The target was bacterial 6,7-dimethyl-8-ribityllumazine synthase.

Target sequence: MRLGIVASRFNEDIAAKLLERAKAEAAKLGALEVTVESVPGALEIPLALQWLAQSGRFDALVAIGAVIRGETLHFELVANESARGVMDVALDFGIPVANGILTTEDEKQALARLDKGAEAVRVAVEMARLKARLHENR

Starting minibinder sequence: RRDLTREEIDEVIRRLGADPEAFYEFLEERGELEAFEEDFQEMVRREGLEPIYQIQRAMIRLLGRYFGSANDFYREFNER

Structure prediction before any mutation:
């Protein structure tokens, strides 16, 4: 199974920890070929996801990032528009995209939820298997 | 409403990350080019699509109808 991860760098300490949790889960699940692409922030994630979907090289995608209130003047804008963009790519291209972008009030909350990175990988794999099963019966 | 010009369709195809000549050749090899173009023009006309992003999304949806998903189109197209 070919997995593509787009990870944003904003809030780098937390974002790196999320990404490491995602990569560790992918290794634990086994039989995954993982590609990681890096972008500056959460608003850049949807376009990079679209480029990965357009490559035809992946069976599922994962978004990884951290958006923390007080780190940006436009917290709600960044959180809402990045999530909408992630959903748009999944529906437009018919490819699973798991949303592992943390959106929290502060850094303490984000550090308490780092398993979101691993969970996003599990979701992506499950949805890719679901797509394969449903397409097999078409 | 008038149909999109070839130049306008080519621009949509480029925005979708494909070379227009290669895209047309791929569909023609499948015997589907004329049907696809007719379906696409009808879709744009019927839905009254004008902004380029709506037109791009319409082509993505149509590719999904022909290939099962737009992602499956890209898989097959890029393997050539």
């Amino acid at each position: 199974m070919r997995l593509g991860i787009v990870a944003s760098r904003f809030n780098e300490d937390i974002a790196a920890k999320l990404l490491e949790r995602a990569k560790a889960e992918a290794a634990k699940l086994g039989a995954l070929e993982v590609t990681v692409e890096s972008v500056p922030g959460a608003l850049e994630i949807p376009l990079a996801l679209q480029w990965l979907a357009q490559s035809g090289r992946f069976d599922a995608l994962v978004a990884i990032g951290a958006v923390i209130r007080g780190e940006t003047l436009h917290f709600e804008l960044v959180a809402n528009e990045s999530a909408r963009g992630v959903m748009d790519v999944a529906l437009d291209f018919g490819i699973p995209v798991a949303n592992g972008i943390l959106t929290t009030e502060d850094e303490k909350q984000a550090l308490a939820r780092l398993d979101k990175g691993a969970e996003a990988v599990r979701v992506a794999v499950e949805m890719a298997r679901l797509k394969a099963r449903l397409h097999e019966n078409r | 409403r008038r149909d999109l010009t070839r130049e306008e369709i080519d621009e949509v195809i480029r925005r979708l990350g494909a070379d227009p000549e290669a895209f047309y050749e791929f569909l023609e090899e499948r015997g589907e080019l004329e049907a696809f173009e007719e379906d696409f023009q009808e879709m744009v006309r019927r839905e009254g699509l004008e902004p380029i992003y709506q037109i791009q999304r319409a082509m993505i949806r149509l590719l999904g109808r022909y290939f099962g998903s737009a992602n499956d189109f890209y898989r097959e197209f890029n393997e050539r």

All structures and outcomes described here were predicted by computation and judged at the binding interface, not measured.

Step 1 introduced S69T+N78R into the binder, and predicted affinity improved. In a binder loop, T69 did what serine had done, resting against the target's G94 and hydrogen bonding to its K131. On binder helix 5, N78 had hydrogen bonded to the target backbone at Q54 and S55, whereas R78 kept only the bond to Q54. These contacts did not explain the gain. Both edits entered the parent sequence, the best design so far, on which each new step was built.

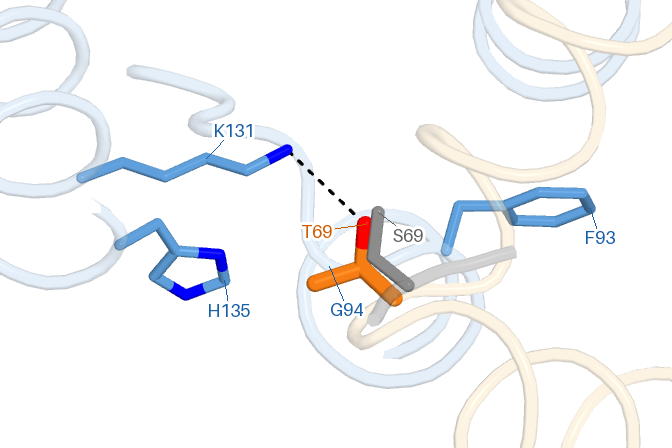
Binder edit S69T, with the old side chain in gray, the new one in orange, and target residues F93, G94, K131 and H135 in blue. Only one of the repeated predictions is pictured each time, with dashes for its possible hydrogen bonds; the text counts only contacts that most of the models share.

Step 2 tried Q56F+T69N+F77L. Next to the parent sequence, this variant was predicted to bind far worse, and it could not be placed reliably on the target. Of the edited residues, only T69 had made steady contact, with the target's G94 and K131. Asparagine may have fitted that spot poorly, or the other edits may have disturbed the binder's own helices. All were discarded.

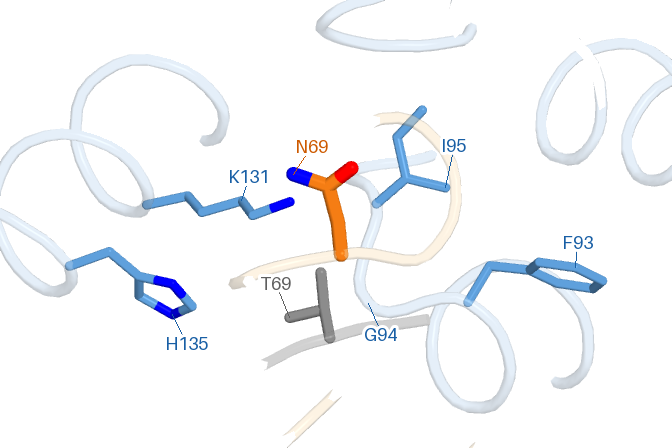
T69N, overlaid on the parent's pose, near target residues G94 and K131.

Following D72P+Y74M in step 3, the target was expected to be bound far more weakly, and no dependable complex emerged. The binder's D72 had formed a salt bridge with target K131, and its Y74 had lain against target Q54 and F93. Proline removed the charge and methionine the aromatic ring, so either loss could have been responsible. Neither edit was kept.

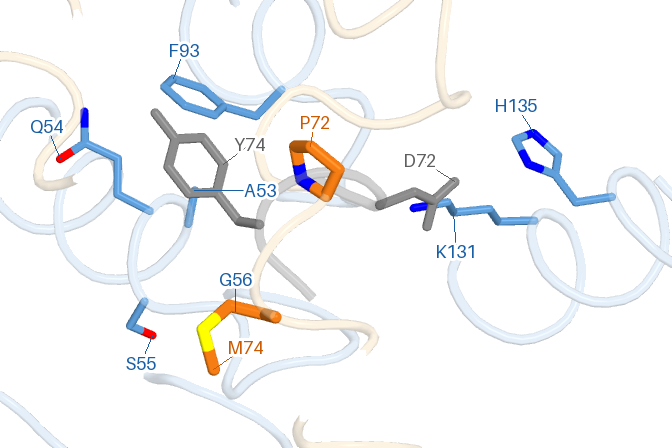
Y74M and D72P, overlaid on the parent's pose, with target residues Q54, F93 and K131.

The I60V+Y74F+R75Q variant of step 4 showed stronger computed binding than the parent sequence. The binder's V60 still touched target D92 and F93, and its F74 still met Q54 and F93. The chemistry changed most at binder position 75, where arginine had paired with the target's D59 but also held a positive charge near the target's R2. Neutral glutamine, able both to donate and to accept hydrogen bonds, bonded to target R2, D59 and the F58 backbone while resting on G56.

Meanwhile the binder's R78 gave up its bond to target Q54 and settled against G56, near the like charges of R2 and R57. Relief of repulsion at position 75 plausibly helped, although this step could not divide the credit. All three edits were carried forward.

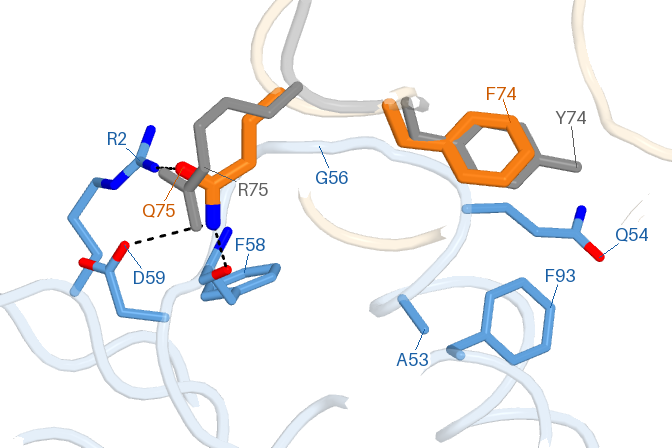
R75Q and Y74F among target residues R2, Q54, G56, F58, D59 and F93.

Step 5 made L16H+Q75N. Predicted affinity fell sharply, leaving no trustworthy bound arrangement. The binder's L16 had used its backbone to hydrogen bond to target Q54, which histidine could in principle also do. Asparagine kept the amide of Q75 on a shorter side chain, perhaps too short to span the target's R2 and D59. The pair was dropped.

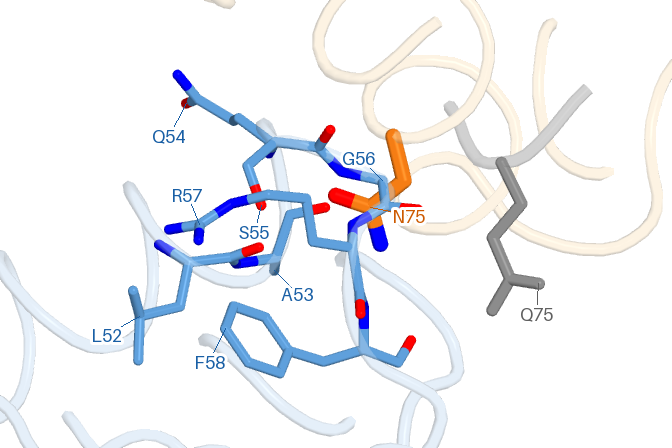
Q75N, overlaid on the parent's pose, beside target residues G56, R57 and F58.

In step 6, L16Y+F67Y+Q75I was modelled as binding far worse than the parent sequence. The binder's Y16 leaned on target Q54 in place of the earlier backbone hydrogen bond, and its position 67 still had no steady partner. Its I75 retained contact with target G56 but had no polar group to offer R2, D59 or the F58 backbone. The lost hydrogen bonds were a likely cost, and the parent sequence stood.

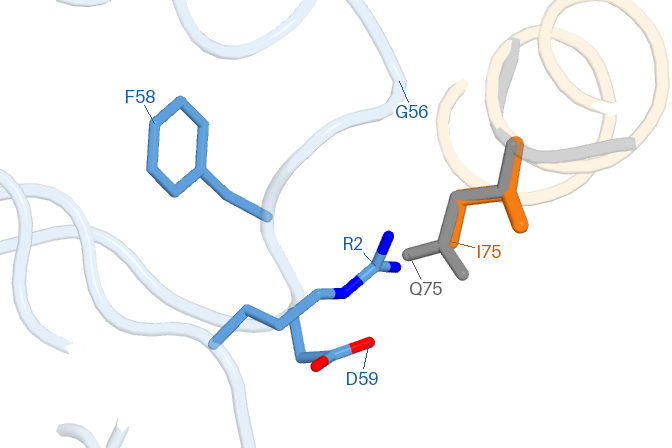
Q75I with target residues R2, G56, F58 and D59.

After T69S+Q75R in step 7, which restored two starting residues, binding was predicted to be much weaker. The binder's S69 kept its contact with target G94 and its hydrogen bond to K131, but no longer packed against that lysine. Its R75 again sat near the target's R2, this time without a compensating salt bridge to D59, and the glutamine's hydrogen bonds were gone. Both reversions may have hurt, and neither was retained.

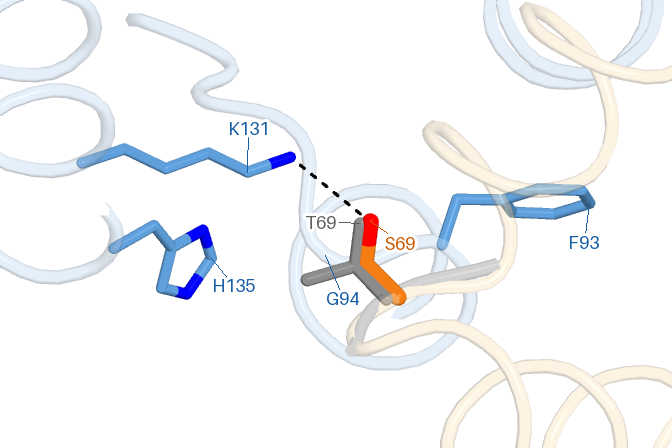
T69S beside target residues F93, G94, K131 and H135.

The L16S+F74I variant of step 8 was expected to bind far more weakly than the parent sequence, and its position on the target was uncertain. Branched isoleucine probably could not cover the target's Q54 and F93 as the flat ring had. Serine also removed hydrophobic bulk from binder helix 1, where the backbone had bonded to target Q54. The variant was set aside.

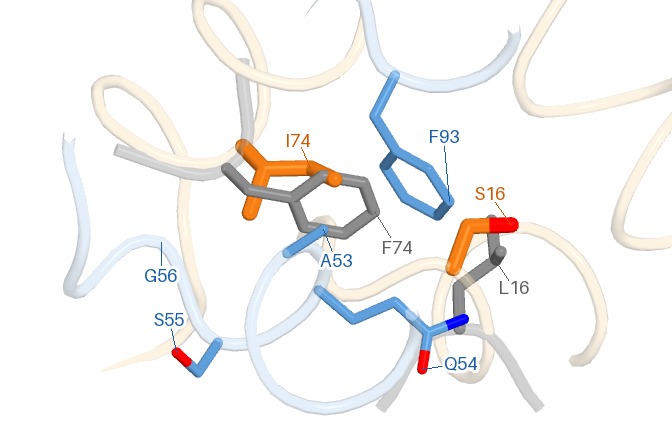
F74I and L16S near target residues A53, Q54 and F93.

Step 9 tested N71Q alone, and computed affinity worsened. Like asparagine, the binder's Q71 made a backbone-to-backbone hydrogen bond with target F93, touched I95 and bonded to K131, and it also reached the F58 backbone. Nearby, binder A70 gained a backbone bond to target F93, and binder R78 shifted from target R2 and G56 toward Q54 and S55. However, binder Q75 lost its hydrogen bond to target R2. The longer side chain may have unsettled its neighbors, a reminder that added contacts need not make a better interface. N71 stayed.

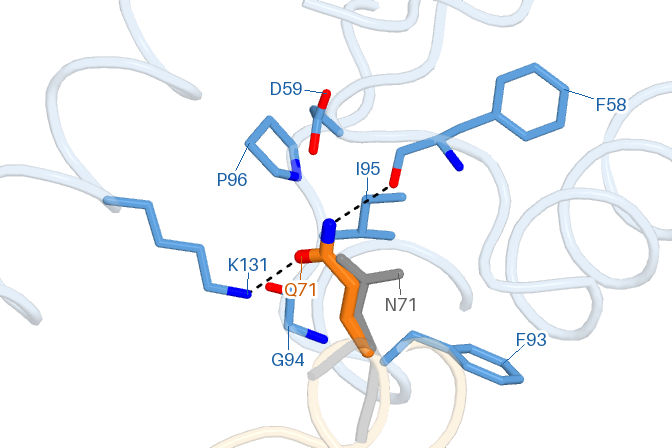
N71Q among target residues F58, F93, I95 and K131.

Step 10 combined N71Q+D72A. Compared with the parent sequence, it bound far worse in the prediction, with no reliable placement. Since N71Q alone had been less damaging, the further decline pointed to D72A, presumably through loss of the salt bridge to the target's K131. Both edits were rejected.

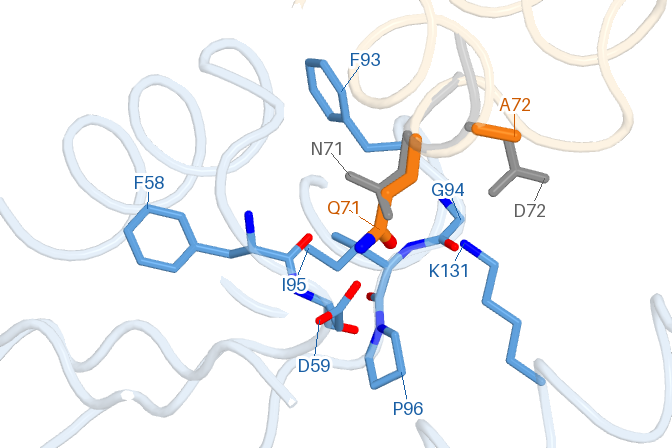
N71Q and D72A, overlaid on the parent's pose, with target residues F93, I95 and K131.

Following T69G+A70L+Q75H in step 11, predicted binding was far poorer, and no convincing complex formed. Glycine removed the side chain that had engaged target G94 and K131. Leucine added bulk where the binder's small A70 had sat against target F93, and histidine put a rigid ring in place of the flexible amide that had reached target R2 and D59. Any of these could have mattered, and none was adopted.

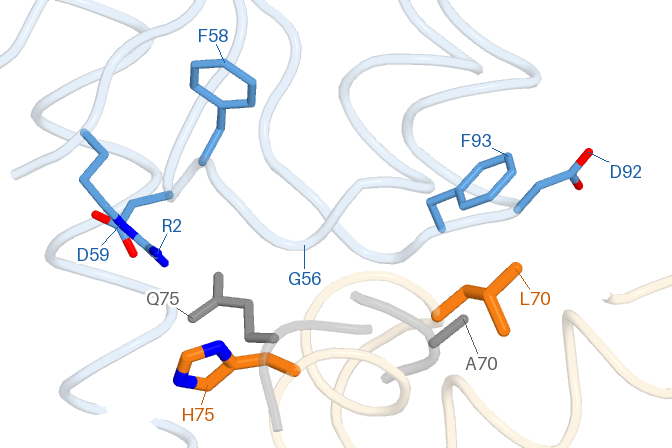
Q75H and A70L with target residues R2, D59, D92 and F93.

The N71I+D72E+F74Y variant of step 12 showed much weaker modelled binding and no well-defined place on the target. Isoleucine could not reproduce the hydrogen bond from binder N71 to target K131, and glutamate altered the reach of the charge paired with that same lysine. Tyrosine added a hydroxyl to the ring lying against target Q54 and F93. These effects could not be separated, and the parent sequence was unchanged.

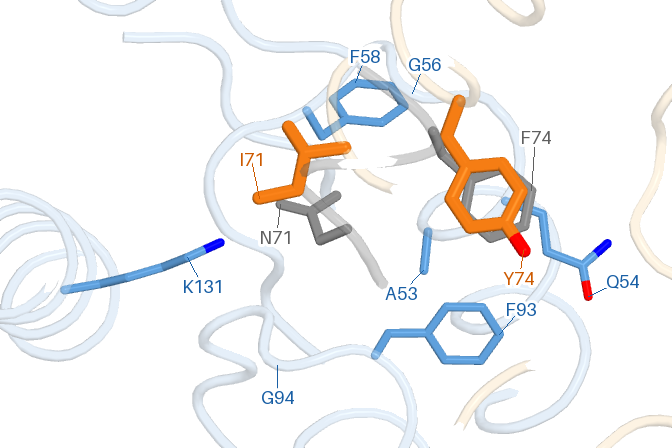
N71I and F74Y, overlaid on the parent's pose, near target residues Q54, F93 and K131.

Step 13 brought in A18M, and predicted affinity rose. Neither residue at this binder loop position touched the target steadily. Elsewhere, binder A70 gained a backbone-to-backbone hydrogen bond with target F93, and binder R78 no longer held its charge close to that of target R57. Methionine therefore seemed to act indirectly, perhaps by adjusting how the helices sat together. It joined the parent sequence.

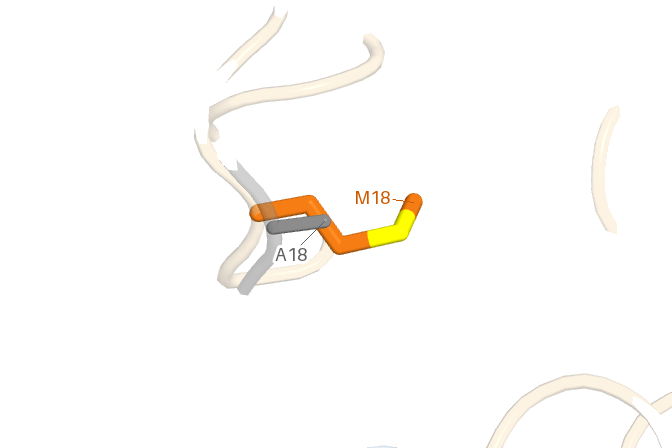
A18M, with no target residue close enough to be drawn.

In step 14, I13V+E32L+E38A was computed to bind better than the parent sequence. Position 13 lay on binder helix 1 and the others on helix 3, all without steady target contact before or after, so the contacts offered no explanation. Trimming an isoleucine and removing negative charges may have influenced the fold or its electrostatics. All three edits were kept.

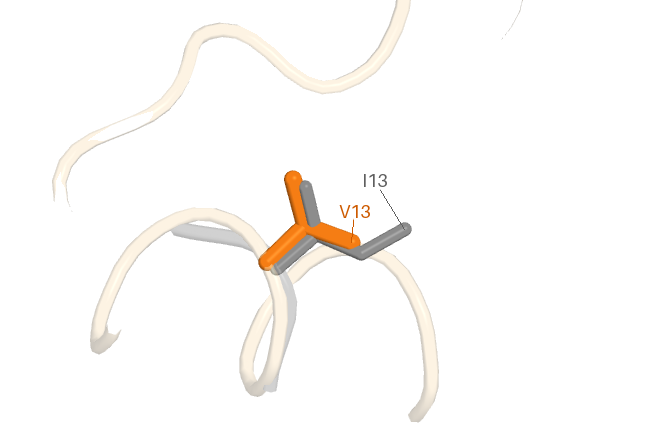
I13V, with no target residue near enough to appear.

After F67G in step 15, the target was expected to be bound less well. This position on binder helix 4 had no lasting contact with the target in either form. Glycine is a poor helix former and leaves empty the space a ring once filled, so it may have loosened the support for the neighboring loop that carried T69. F67 was retained.

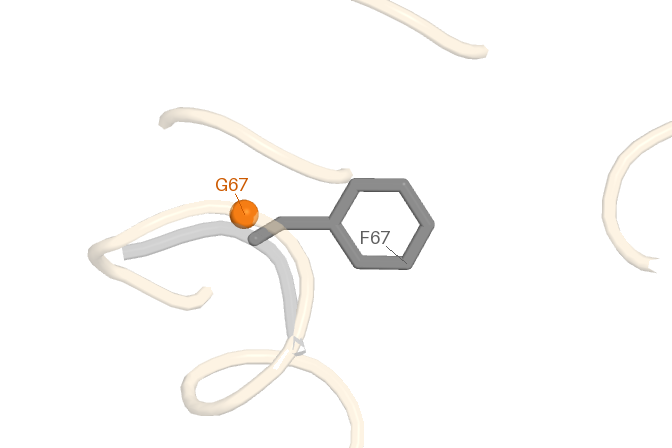
F67G, with no target residue within drawing range.

The Q75D variant of step 16 showed far weaker predicted binding than the parent sequence and could not be positioned with any certainty. Here position 75 was changed on its own. Aspartate might have attracted the target's R2, but it also brought negative charge toward D59, had a shorter reach, and could not donate a hydrogen bond to the F58 backbone. This patch of mixed charge appeared to suit a long, neutral amide, and Q75 stayed.

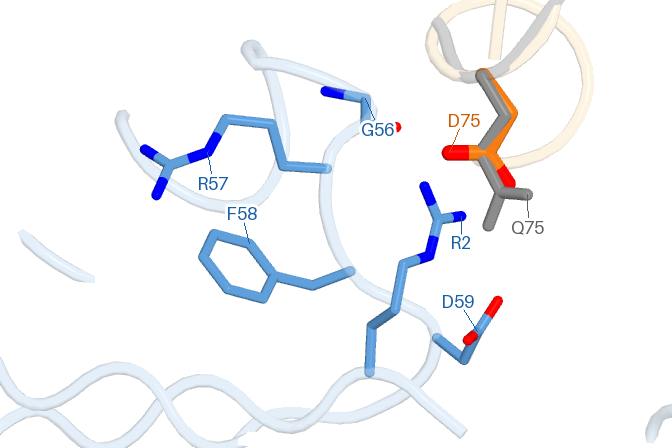
Q75D, overlaid on the parent's pose, among target residues R2, G56, F58 and D59.

Step 17 applied F74Y alone, and modelled affinity declined. The ring still lay against the target's Q54 and F93, but the backbones of binder R15 and L16 lost their hydrogen bonds to Q54. The added hydroxyl may have disturbed the way that target glutamine met binder helix 1. This reversal also suggested that Y74F had contributed in step 4. Phenylalanine was kept.

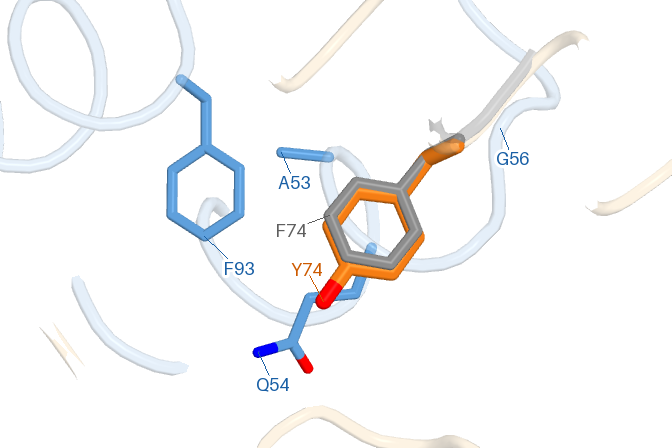
F74Y beside target residues A53, Q54, G56 and F93.

Step 18 tried V60I+A70Q+N71L. Next to the parent sequence, it was predicted to bind far worse, with no credible bound arrangement. All three binder positions had contacted the target's F93, so larger side chains may have crowded that ring. Leucine also lacked the amide with which N71 had bonded to the target's F58 backbone and K131. The edits were discarded.

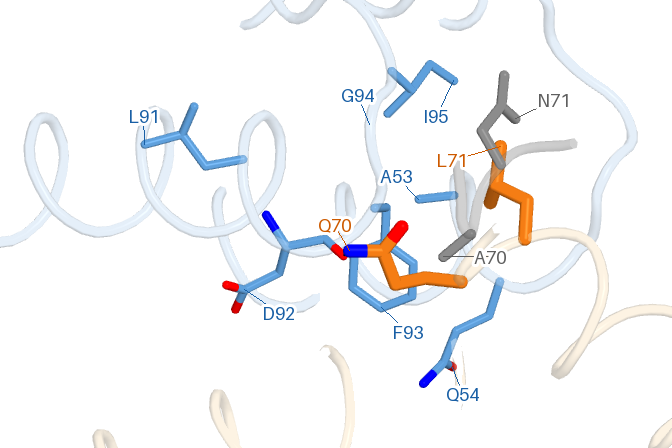
N71L and A70Q near target residues D92, F93, G94 and I95.

Following D72L+F74I in step 19, computed binding was much weaker, and the complex was again poorly defined. Leucine could not form the salt bridge with target K131, and isoleucine replaced the ring that had covered target Q54 and F93. As in step 3, charge and ring were removed together, so neither loss could be blamed alone. The parent sequence stood.

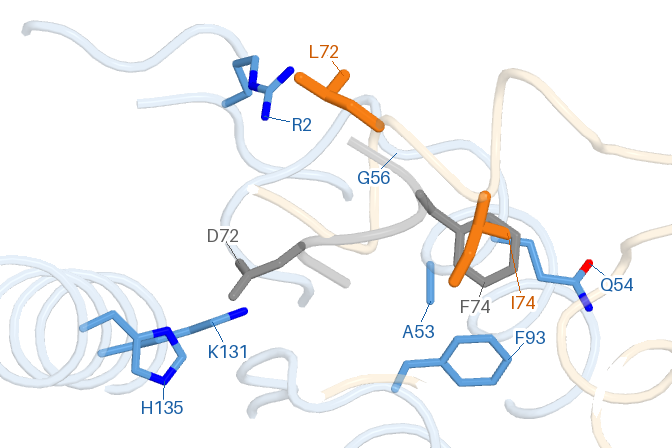
F74I and D72L with target residues Q54, F93, K131 and H135.

The best design overall was the one from step 14, carrying I13V+A18M+E32L+E38A+I60V+S69T+Y74F+R75Q+N78R. It was predicted to bind far better than the starting design, and its interface was modelled with confidence.

Final sequence: RRDLTREEIDEVVRRLGMDPEAFYEFLEERGLLEAFEADFQEMVRREGLEPIYQIQRAMVRLLGRYFGTANDFFQEFRER

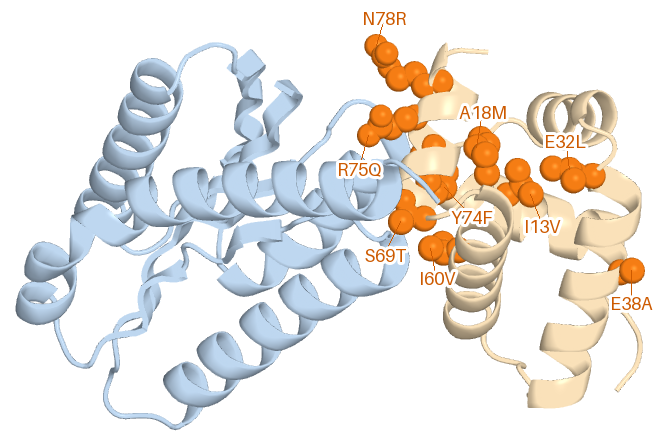
The whole final complex, with the target in pale blue, the binder in pale orange, and side chains that differ from the start as orange spheres.

The predictions favored an interface carried by binder helix 5 and the loop before it. Around the target's F93, they favored compact nonpolar side chains, the binder's V60 and A70, together with an aromatic ring at position 74, where phenylalanine did better than tyrosine. The target's K131 was best served by hydrogen bonds from binder T69 and N71 and a negative charge from D72, with asparagine preferred to glutamine at 71. Between the target's R2 and D59, the favored residue was a neutral glutamine at binder position 75. Support came from the salt bridge of binder R57 to target D92, the backbone bonds of binder R15 and L16 to target Q54, and binder R78 lying against target G56 and R57.

The predictions disfavored aspartate at binder position 75 and glycine at 67. They also went against variants that lost the ring at 74 or the charge at 72, enlarged 70, made 71 hydrophobic, replaced L16 or put other residues at 75, although those edits always came in combination. Away from the contact surface, they favored M18 and the grouped V13, L32 and A38, so positions that did not steadily touch this target were also worth varying.